# Mutating an antibody Fv against a RidA family protein

The target, a RidA family protein: MMERYDVGPRMSEMTVHNKVAYLSGQIPEDTSQDITGQTRQVLAEIDKLLALVASDRQHVLRAEVFLADIADFDGMNKAWDEWVVEGATPARATFEAKLAHAEWKVEIVITAAVP

The starting Fv, with heavy (HC) and light (LC) chains each numbered sequentially: VH: QVQLPESGPRLVKPSETLSLTCSVSGESISSSRVIWTWIRQHPGKGLEWIGNILSNGFTLYSPSLKTRLTISIDTSKNQFYLRLNSATAADTAVYYCAREGLEPVEGIYKHYGVGVWGQGTTVTVSS VL: DIVMTQSPLSLPVTPGEPASISCRSSQSLARYNRNTKLDWYLQKPGQSPQLLIYLVSNRLSGVPDRFSGSGSGTYFTLKISRVEAEDVGVYYCMQSMYPSYTFGQGTKVEIK

Folding the sequences together gives this model.
């Protein structure tokens, strides 16, 4: 059964199929914060979405991190390292990309298992 | 029918901890896609959201209460709890527990409002 | 915090006449590619609040079709096409787009 969460006219916030959750790109709400603060907001929203389907950060399979400026890599990792669970880190890739809004420093795309 | 009776002391002394229990019946508190919520109603100020908890223990708190606030869940008792430390007269209110759920239609889950409310319990903070 | 401002705060009505309540947010509730989480509640005298409208315009099952919601951005409206005596109480809008989630101050609807 395919499940869709917060379906809008152009996209859904999250979809689930065959016990895999696919999150839309998560972005910071308070863009006045530095890269570490923006990353913490994004990770908190990811936690909330995963909890809705009885998943959590230990079940993240794939993480794609997009930075507006690759020089922010260490600042992003400060928040990331606080968030991940030892022994249950996801398959992660980090890229530099021009994001859809200039004020966003980070966007994260998550794929996770649903237990 | 889901029911959410609140229980706890009706009178709390200033500086002490306000503690309330929501006992959930008619549904497992472990249900996924359900957000368990505390809301209070002040005389003359209306409704104030306090915070949420999900069955896996994830919480979200009102920033103004965050430093004094703990919301917890006990799935074996089918209950969730509110603890508010260092109570003051400003914490006098009717306290509601509530259920906010995602309503599926053919595999589509929409976030929607707080659909089930307890009857409310009045807590007075006074010497 | 997002402040939700309701108008009017008191609304005396004659049964059978229409009623309109507005709710204005201190910042836009439109979020990139997201539904707007703006809800309406009624608290009848002596009762707990009850949900009427969610996501701006969706009536909860069992809510009469004389209730309708509309709006976008910073301005939202609840309309009652023909007020009935059972509609008296305090109406609240609520946003749950951004923590802290916040309610309007309430609109008391009463029979004049």
């Amino acid at each position: 059964m395919m499940e869709r969460y917060d379906v809008g006219p152009r996209m859904s916030e999250m979809t689930v199929h065959n016990k895999v959750a696919y999150l839309s790109g998560q972005i910071p709400e308070d863009t006045s914060q530095d890269i570490t603060g923006q990353t913490r907001q994004v990770l908190a929203e990811i936690d909330k979405l995963l909890a809705l389907v009885a998943s959590d950060r230990q079940h993240v399979l794939r993480a794609e991190v997009f930075l507006a400026d690759i020089a922010d890599f260490d600042g992003m990792n400060k928040a990331w390292d606080e968030w991940v669970v030892e022994g249950a880190t996801p398959a992660r890739a980090t890229f530099e990309a021009k994001l859809a809004h200039a004020e966003w420093k980070v966007e994260i795309v998550i794929t996770a298992a649903v237990p | 029918q889901v029911q959410l009776p609140e229980s706890g002391p009706r009178l709390v002394k200033p500086s002490e901890t306000l503690s309330l229990t929501c006992s959930v019946s008619g549904e497992s508190i472990s249900s996924s896609r359900v957000i368990w919520t505390w809301i209070r109603q002040h005389p003359g100020k209306g409704l104030e959201w306090i915070g949420n908890i999900l069955s896996n223990g994830f919480t979200l708190y009102s920033p103004s209460l965050k430093t004094r606030l703990t919301i917890s869940i006990d799935t074996s008792k089918n209950q969730f709890y509110l603890r508010l430390n260092s109570a003051t007269a400003a914490d006098t209110a009717v306290y509601y527990c509530a259920r906010e759920g995602l309503e599926p239609v053919e595999g589509i889950y929409k976030h929607y409002g707080v659909g089930v409310w307890g009857q409310g319990t009045t807590v007075t903070v006074s010497s | 915090d997002i402040v939700m401002t309701q108008s009017p705060l008191s609304l005396p009505v004659t049964p059978g006449e229409p009623a309109s309540i507005s709710c204005r947010s201190s910042q836009s509730l439109a979020r990139y590619n997201r539904n707007t989480k703006l809800d309406w509640y009624l608290q009848k005298p002596g009762q707990s609040p009850q949900l009427l409208i969610y996501l701006v315009s969706n009536r909860l099952s069992g809510v009469p079709d004389r209730f309708s919601g509309s709006g976008s951005g910073t301005y939202f409206t609840l309309k009652i096409s023909r007020v009935e005596a059972e509609d008296v109480g305090v109406y609240y809008c609520m946003q749950s787009m951004y923590p802290s989630y916040t309610f309007g101050q309430g609109t008391k609807v009463e029979i004049k």

All structures and binding outcomes here were predicted, and none were measured.

## 1. HC position 33

The first mutant had leucine in place of HC Arg33 in CDR-H1. The arginine formed a salt bridge with target Glu3, packed against and hydrogen-bonded to Tyr5, and shared a backbone hydrogen bond with Leu52.

The predicted effect on binding was severely detrimental, and the starting design remained the parent sequence. No reliable complex emerged, leaving the cause uncertain. Leucine itself may have suited this partly polar site poorly.

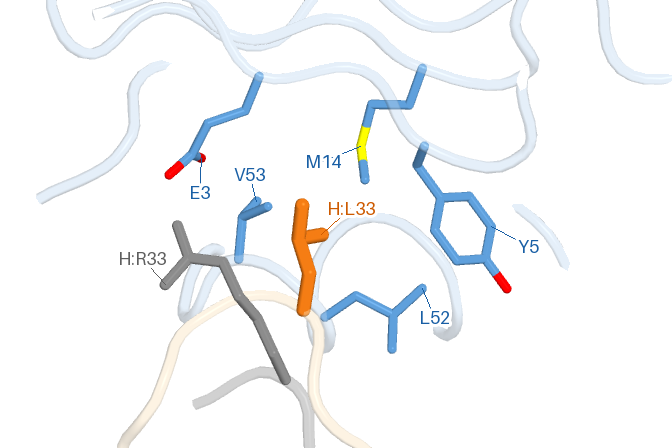
Leucine (orange) in place of HC Arg33 (gray), with target Glu3, Tyr5 and Leu52 (blue). Each close-up shows one of several predicted models, with close polar atoms joined by dashes; some don't hold up in repeat predictions, and the text doesn't count them.

## 2. HC positions 102, 107 and 108, LC position 32

CDR-H3 received isoleucine in place of HC Leu102, asparagine in place of HC Gly107 and lysine in place of HC Ile108, while CDR-L1 received aspartate in place of LC Tyr32. On the target, the leucine had touched Tyr5 and Leu52, the glycine the Arg4 backbone, the isoleucine Val7, and the tyrosine Trp104.

Relative to the parent sequence, these mutations were predicted to disfavor complex formation and were dropped. The binding geometry was uncertain. Placing charges at nonpolar contacts was a plausible cause, though no mutation was isolated.

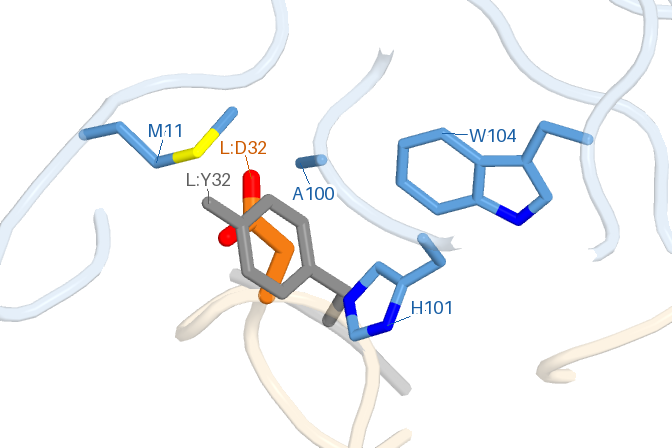
Aspartate in place of LC Tyr32, with target Ala100, His101 and Trp104.

## 3. HC position 56

Next came serine in place of HC Asn56, a CDR-H2 residue resting on target Ala51.

Modelled binding was on par with the parent sequence, which was retained. Serine only grazed Ala51, and HC Tyr109 lost its hydrogen bond to target Glu3, suggesting that neither contact contributed much.

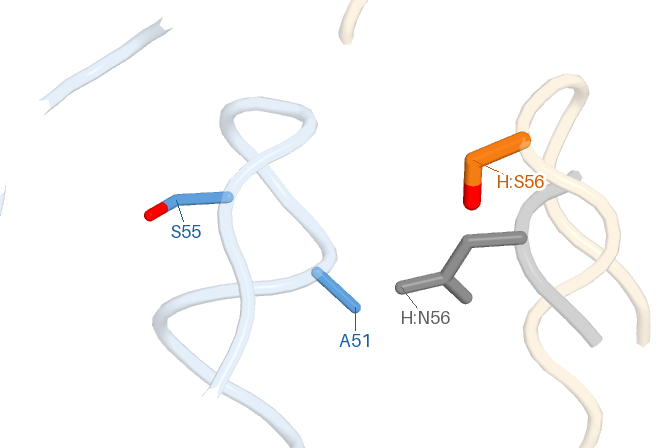
Serine in place of HC Asn56, with target Ala51 and Ser55.

## 4. HC positions 33 and 35, LC positions 31 and 98

This mutant combined lysine in place of HC Arg33, leucine in place of HC Ile35, glutamate in place of LC Arg31 and phenylalanine in place of LC Tyr98. The HC pair had covered target Glu3, Tyr5 and Leu52. LC Arg31 had salt-bridged target Glu29, against which LC Tyr98 of CDR-L3 lay.

The computed effect on binding was neutral, and nothing was kept. Lysine still reached Tyr5 and the Leu52 backbone, and phenylalanine stayed against Glu29, but the leucine and glutamate made no lasting contact. The lost salt bridges were either dispensable or offset by gains such as a hydrogen bond from LC Asn35 to target Asp6.

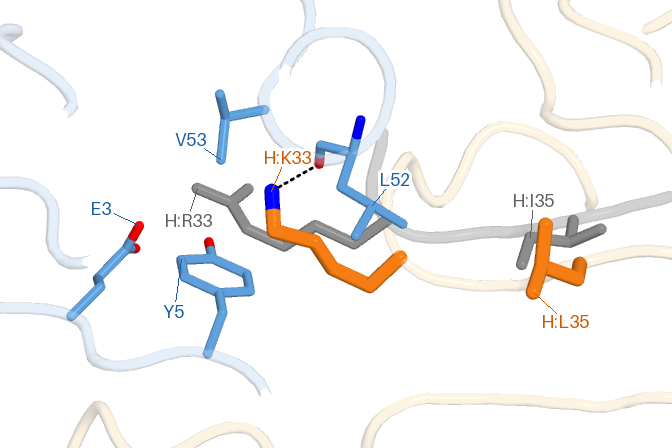
Lysine in place of HC Arg33 and leucine in place of HC Ile35, with target Glu3, Tyr5 and Leu52.

## 5. HC position 58, LC positions 34, 35 and 37

Leucine went in place of HC Phe58, which lay on target Asp47, Lys48 and Ala51. CDR-L1 took asparagine in place of LC Arg34, methionine in place of LC Asn35 and isoleucine in place of LC Lys37. Those had, respectively, salt-bridged target Glu13, hydrogen-bonded to the Val7 backbone and sat near the like-charged Lys48.

Compared with the parent sequence, the set was predicted to strongly disfavor complex formation and was discarded. Without a dependable model of the complex, the loss of polar LC contacts was only a possible explanation.

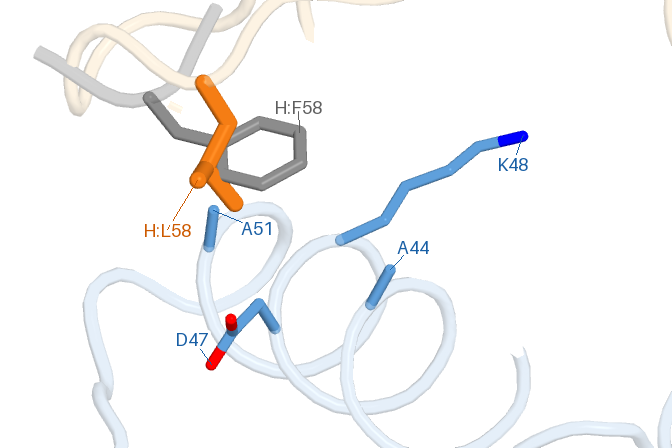
Leucine in place of HC Phe58, with target Asp47, Lys48 and Ala51.

## 6. HC position 102

Here phenylalanine stood in place of HC Leu102, which had contacted target Tyr5 and Leu52.

The mutant was expected to bind about as tightly as the parent sequence and was not adopted. The ring kept those contacts and reached target Asp6, while HC Tyr109 lost its bond to target Glu3. Extra bulk apparently offered little here.

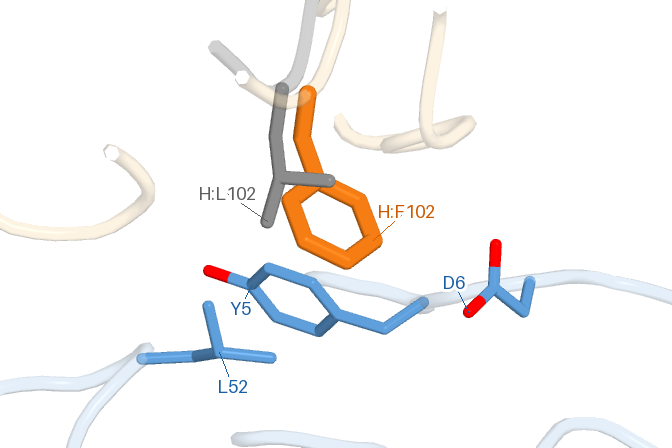
Phenylalanine in place of HC Leu102, with target Tyr5, Asp6 and Leu52.

## 7. HC position 54

This mutation put tyrosine in place of HC Leu54, which sat in CDR-H2 against Ala51 and Leu52 of a target helix.

Its predicted effect on binding was highly favorable, and the mutant became the parent sequence. Tyrosine touched the same residues, so the contacts alone did not explain the gain. A broad ring may have covered the helix around the small alanine more fully.

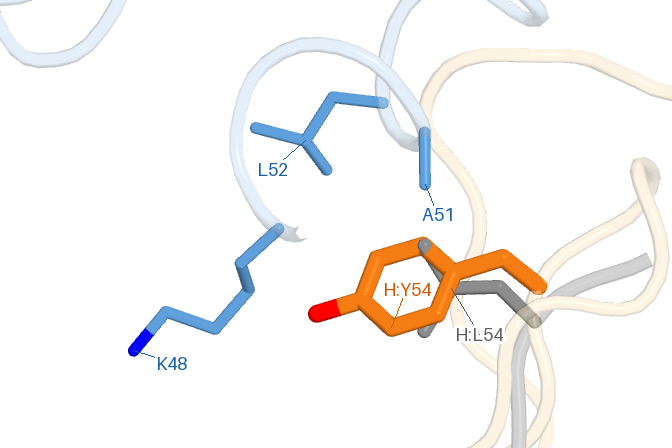
Tyrosine in place of HC Leu54, with target Lys48, Ala51 and Leu52.

## 8. HC position 107

Leucine was tried in place of HC Gly107, whose backbone hydrogen-bonded to that of Arg4 in a target strand.

Relative to the parent sequence, it seemed in the prediction to disfavor complex formation, so glycine stayed. Leucine preserved the bond and added packing on target Met1, Met2 and Glu3, while LC Arg31 stopped packing against target Glu29. Glycine may have allowed a loop shape that a side chain strained.

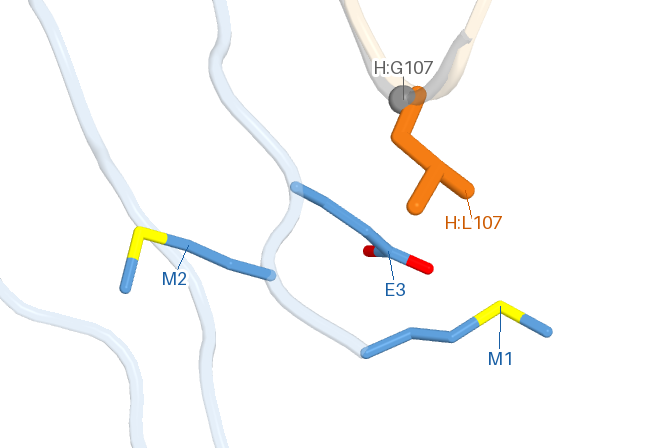
Leucine in place of HC Gly107, with target Met1, Met2 and Glu3.

## 9. HC positions 56 and 107, LC positions 34 and 98

The mutations were aspartate in place of HC Asn56, valine in place of HC Gly107, glycine in place of LC Arg34 and alanine in place of LC Tyr98. On the target, the asparagine had engaged Ala51 and the Ser55 backbone, the glycine Arg4, the arginine Glu13, and the tyrosine Glu29.

Modelled binding was looser, and the parent sequence stood. Aspartate moved onto target Ala54 and valine touched Met1 and Met2, but both shortened LC residues lost their partners. LC Asn33 picked up target Glu13, apparently without compensating. The blame could not be assigned to one mutation.

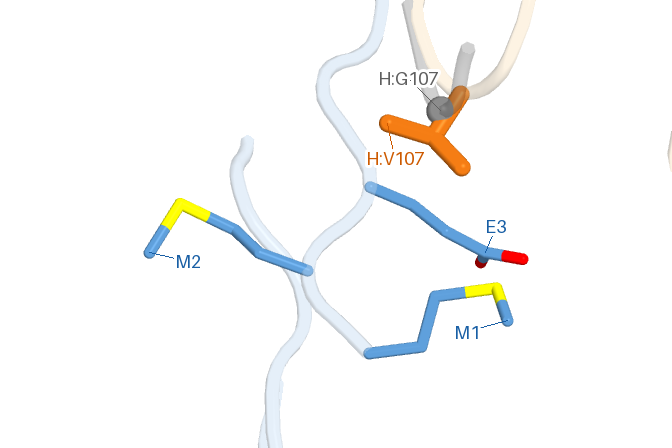
Valine in place of HC Gly107, with target Met1, Met2 and Glu3.

## 10. HC position 58

Leucine in place of HC Phe58 returned, this time alone. The CDR-H2 ring had covered target Asp47, Lys48 and Ala51.

The computed effect on binding was favorable, and the mutation was carried forward. Leucine touched the same residues, although LC Tyr101 lost its hydrogen bond to target Lys48. The smaller side chain perhaps fitted the helix better. This pointed to the LC mutations as the trouble in mutant 5, though that mutant also lacked HC Tyr54.

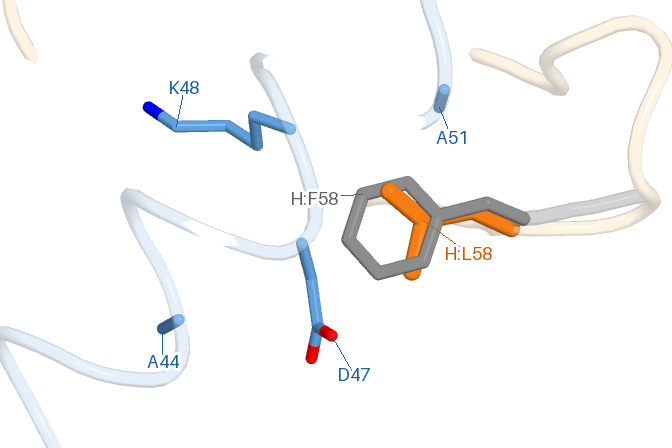
Leucine in place of HC Phe58, with target Ala44, Asp47, Lys48 and Ala51.

## 11. HC positions 33, 56 and 102, LC position 33

This mutant had glycine in place of HC Arg33, isoleucine in place of HC Asn56, serine in place of HC Leu102 and glutamate in place of LC Asn33. The arginine had contacted target Glu3 and, like the leucine, Tyr5 and Leu52. HC Asn56 had touched target Ala51 and Ser55, and LC Asn33 target Met11.

Relative to the parent sequence, the combination was predicted to favor complex formation, and all four mutations were kept. Glycine retained the backbone bond to Leu52, isoleucine lay on target Ala51 and Ala54, and serine had no persistent partner. Salt bridges appeared between LC Glu33 and target Arg10, and between LC Lys37 and target Asp6. Better charge pairing and nonpolar packing plausibly helped, but their shares were unresolved.

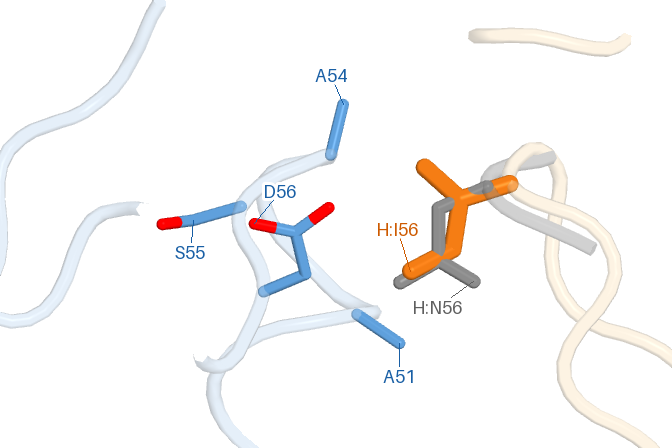
Isoleucine in place of HC Asn56, with target Ala51, Ala54 and Ser55.

## 12. HC position 111

Arginine went in place of HC His111, a CDR-H3 residue with no stable target contact.

Predicted affinity stayed level with the parent sequence, so histidine remained. Arginine found no partner either, consistent with a position outside the interface, and HC Tyr109 lost its bond to target Glu3 at no evident cost.

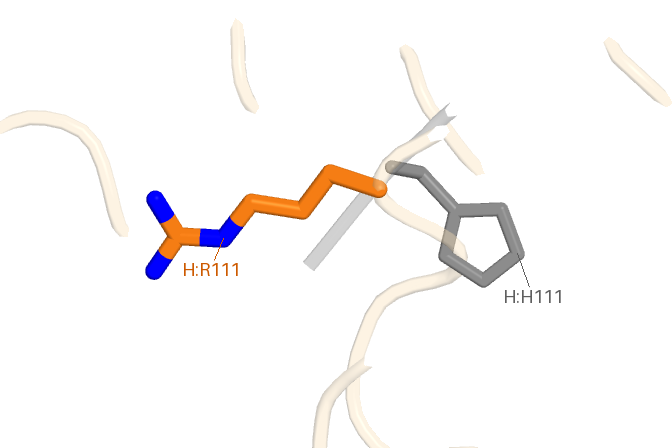
Arginine in place of HC His111, with no target residue close enough to show.

## 13. HC positions 58, 107 and 109, LC position 101

This mutant carried tyrosine in place of both HC Leu58 and HC Gly107, asparagine in place of HC Tyr109 and glutamine in place of LC Tyr101. The leucine had lain on the target helix and the glycine had bonded to target Arg4. HC Tyr109 had engaged target Glu3 and Tyr5 and the backbones of Arg4 and Asp6, whereas LC Tyr101 had no regular partner.

The predicted effect on binding was detrimental, and the set was dropped. HC Tyr58 kept the helix contacts, but HC Tyr107 traded the backbone bond for packing on target Met2, and HC Asn109 lost Glu3. A poorer fit of CDR-H3 along the strand was one possible cause.

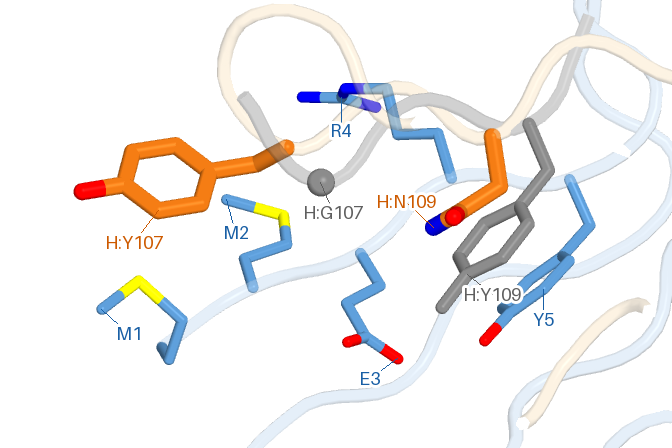
Asparagine in place of HC Tyr109 and tyrosine in place of HC Gly107, with target Met2, Glu3, Arg4 and Tyr5.

## 14. HC position 109, LC positions 32, 37 and 101

Leucine in place of the strand-binding HC Tyr109 came with proline in place of LC Tyr32, asparagine in place of LC Lys37 and phenylalanine in place of the unengaged LC Tyr101. LC Tyr32 had rested on target Ala100 and Trp104, and LC Lys37 had paired with target Asp6.

Against the parent sequence, these mutations were computed to disfavor complex formation and were not kept. Leucine retained only target Tyr5, proline touched target His101 and Trp104, and the Asp6 salt bridge disappeared. Losing that bridge and the backbone bonds at HC 109 may have outweighed a new hydrogen bond from LC Tyr98 to target Glu29.

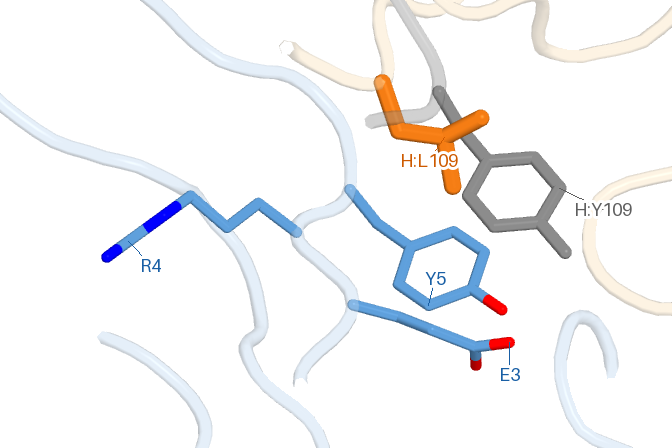
Leucine in place of HC Tyr109, with target Glu3, Arg4 and Tyr5.

## 15. HC position 32

Valine was put in place of HC Ser32, a CDR-H1 residue that only brushed target Tyr5, Leu52 and Val53.

Expected binding matched the parent sequence, which was left unchanged. Valine settled against Val53, while HC Tyr109 lost its bond to target Glu3. The added packing was presumably too peripheral to matter.

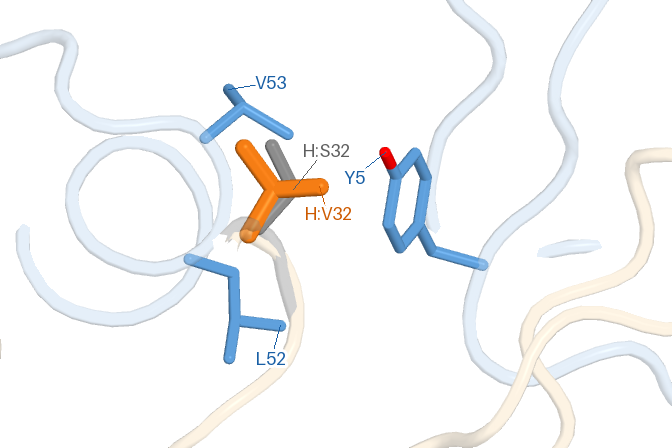
Valine in place of HC Ser32, with target Tyr5, Leu52 and Val53.

## 16. HC position 56

This mutant had tryptophan in place of HC Ile56, which sat on target Ala51 and Ala54.

The modelled effect on binding was strongly detrimental, and isoleucine stayed. Tryptophan kept those contacts, reached target Asp56 and hydrogen-bonded to the Ala51 backbone, so the local contacts did not explain the drop. Its bulk may have shifted the Fv, since LC Arg31 no longer packed against target Glu29.

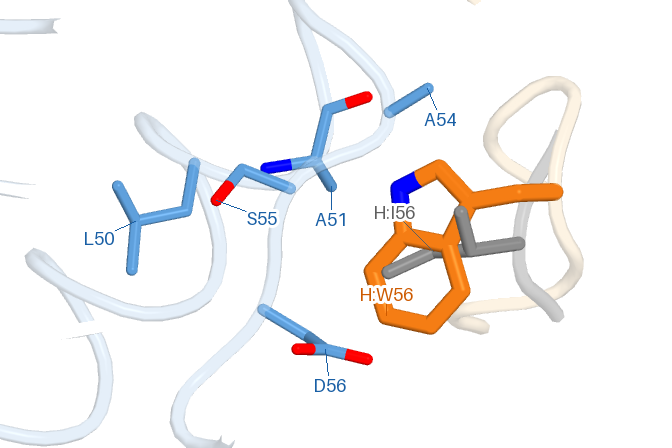
Tryptophan in place of HC Ile56, with target Ala51, Ala54 and Asp56.

## 17. LC position 98

Phenylalanine went in place of LC Tyr98, which leaned on target Glu29.

Relative to the parent sequence, it was predicted to leave complex formation unaffected and was not adopted. The ring lost its hold on Glu29 and HC Tyr109 its bond to target Glu3, while LC Arg31 gained a salt bridge to target Glu13. The hydroxyl appeared dispensable, as in mutant 4.

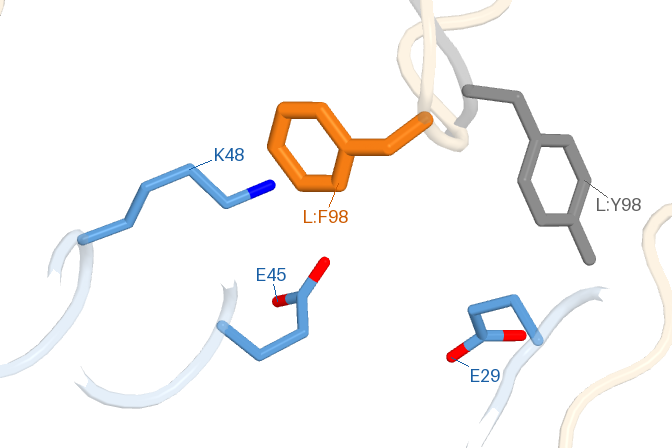
Phenylalanine in place of LC Tyr98, with target Glu29, Glu45 and Lys48.

## What the predictions favored

The best design was mutant 11, predicted to bind far better than the starting Fv. It had accumulated HC Gly33, Tyr54, Ile56, Leu58 and Ser102, together with LC Glu33.

Its sequence: VH: QVQLPESGPRLVKPSETLSLTCSVSGESISSSGVIWTWIRQHPGKGLEWIGNIYSIGLTLYSPSLKTRLTISIDTSKNQFYLRLNSATAADTAVYYCAREGSEPVEGIYKHYGVGVWGQGTTVTVSS VL: DIVMTQSPLSLPVTPGEPASISCRSSQSLARYERNTKLDWYLQKPGQSPQLLIYLVSNRLSGVPDRFSGSGSGTYFTLKISRVEAEDVGVYYCMQSMYPSYTFGQGTKVEIK

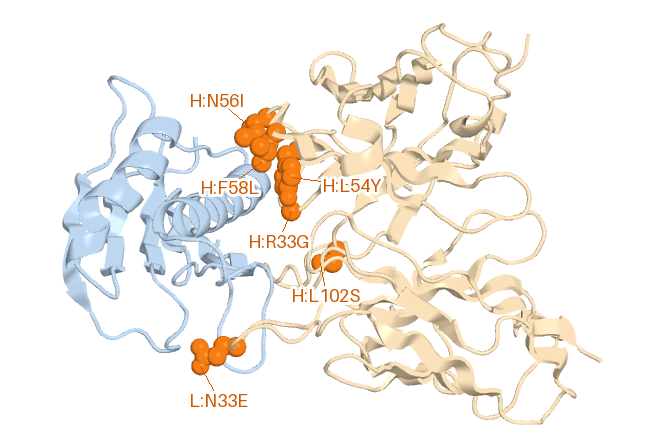
The final complex, with the target pale blue, the binder pale orange and the mutated side chains as orange spheres.

Against the target helix around Lys48, Ala51 and Leu52, the predictions favored tyrosine at HC 54 and medium-sized aliphatic residues at HC 56 and 58, with single mutations supporting the choices at 54 and 58. Along target Glu3 to Val7, they favored keeping glycine at HC 107 and tyrosine at HC 109 for backbone pairing, with nonpolar Ile108 between them.

In the favored design, CDR-L1 supplied complementary charges: LC Glu33 for target Arg10, LC Arg34 for target Glu13 and LC Lys37 for target Asp6. Aromatic LC Tyr32 lay against target Trp104. Support for these came only from combined mutations.

The predictions argued most clearly against leucine at HC 33, tryptophan at HC 56 and leucine at HC 107, and every other mutant that replaced HC Gly107 also fell behind. Overall, they favored side chains sized to the helix and intact backbone pairing over bulk that merely touched more of the target.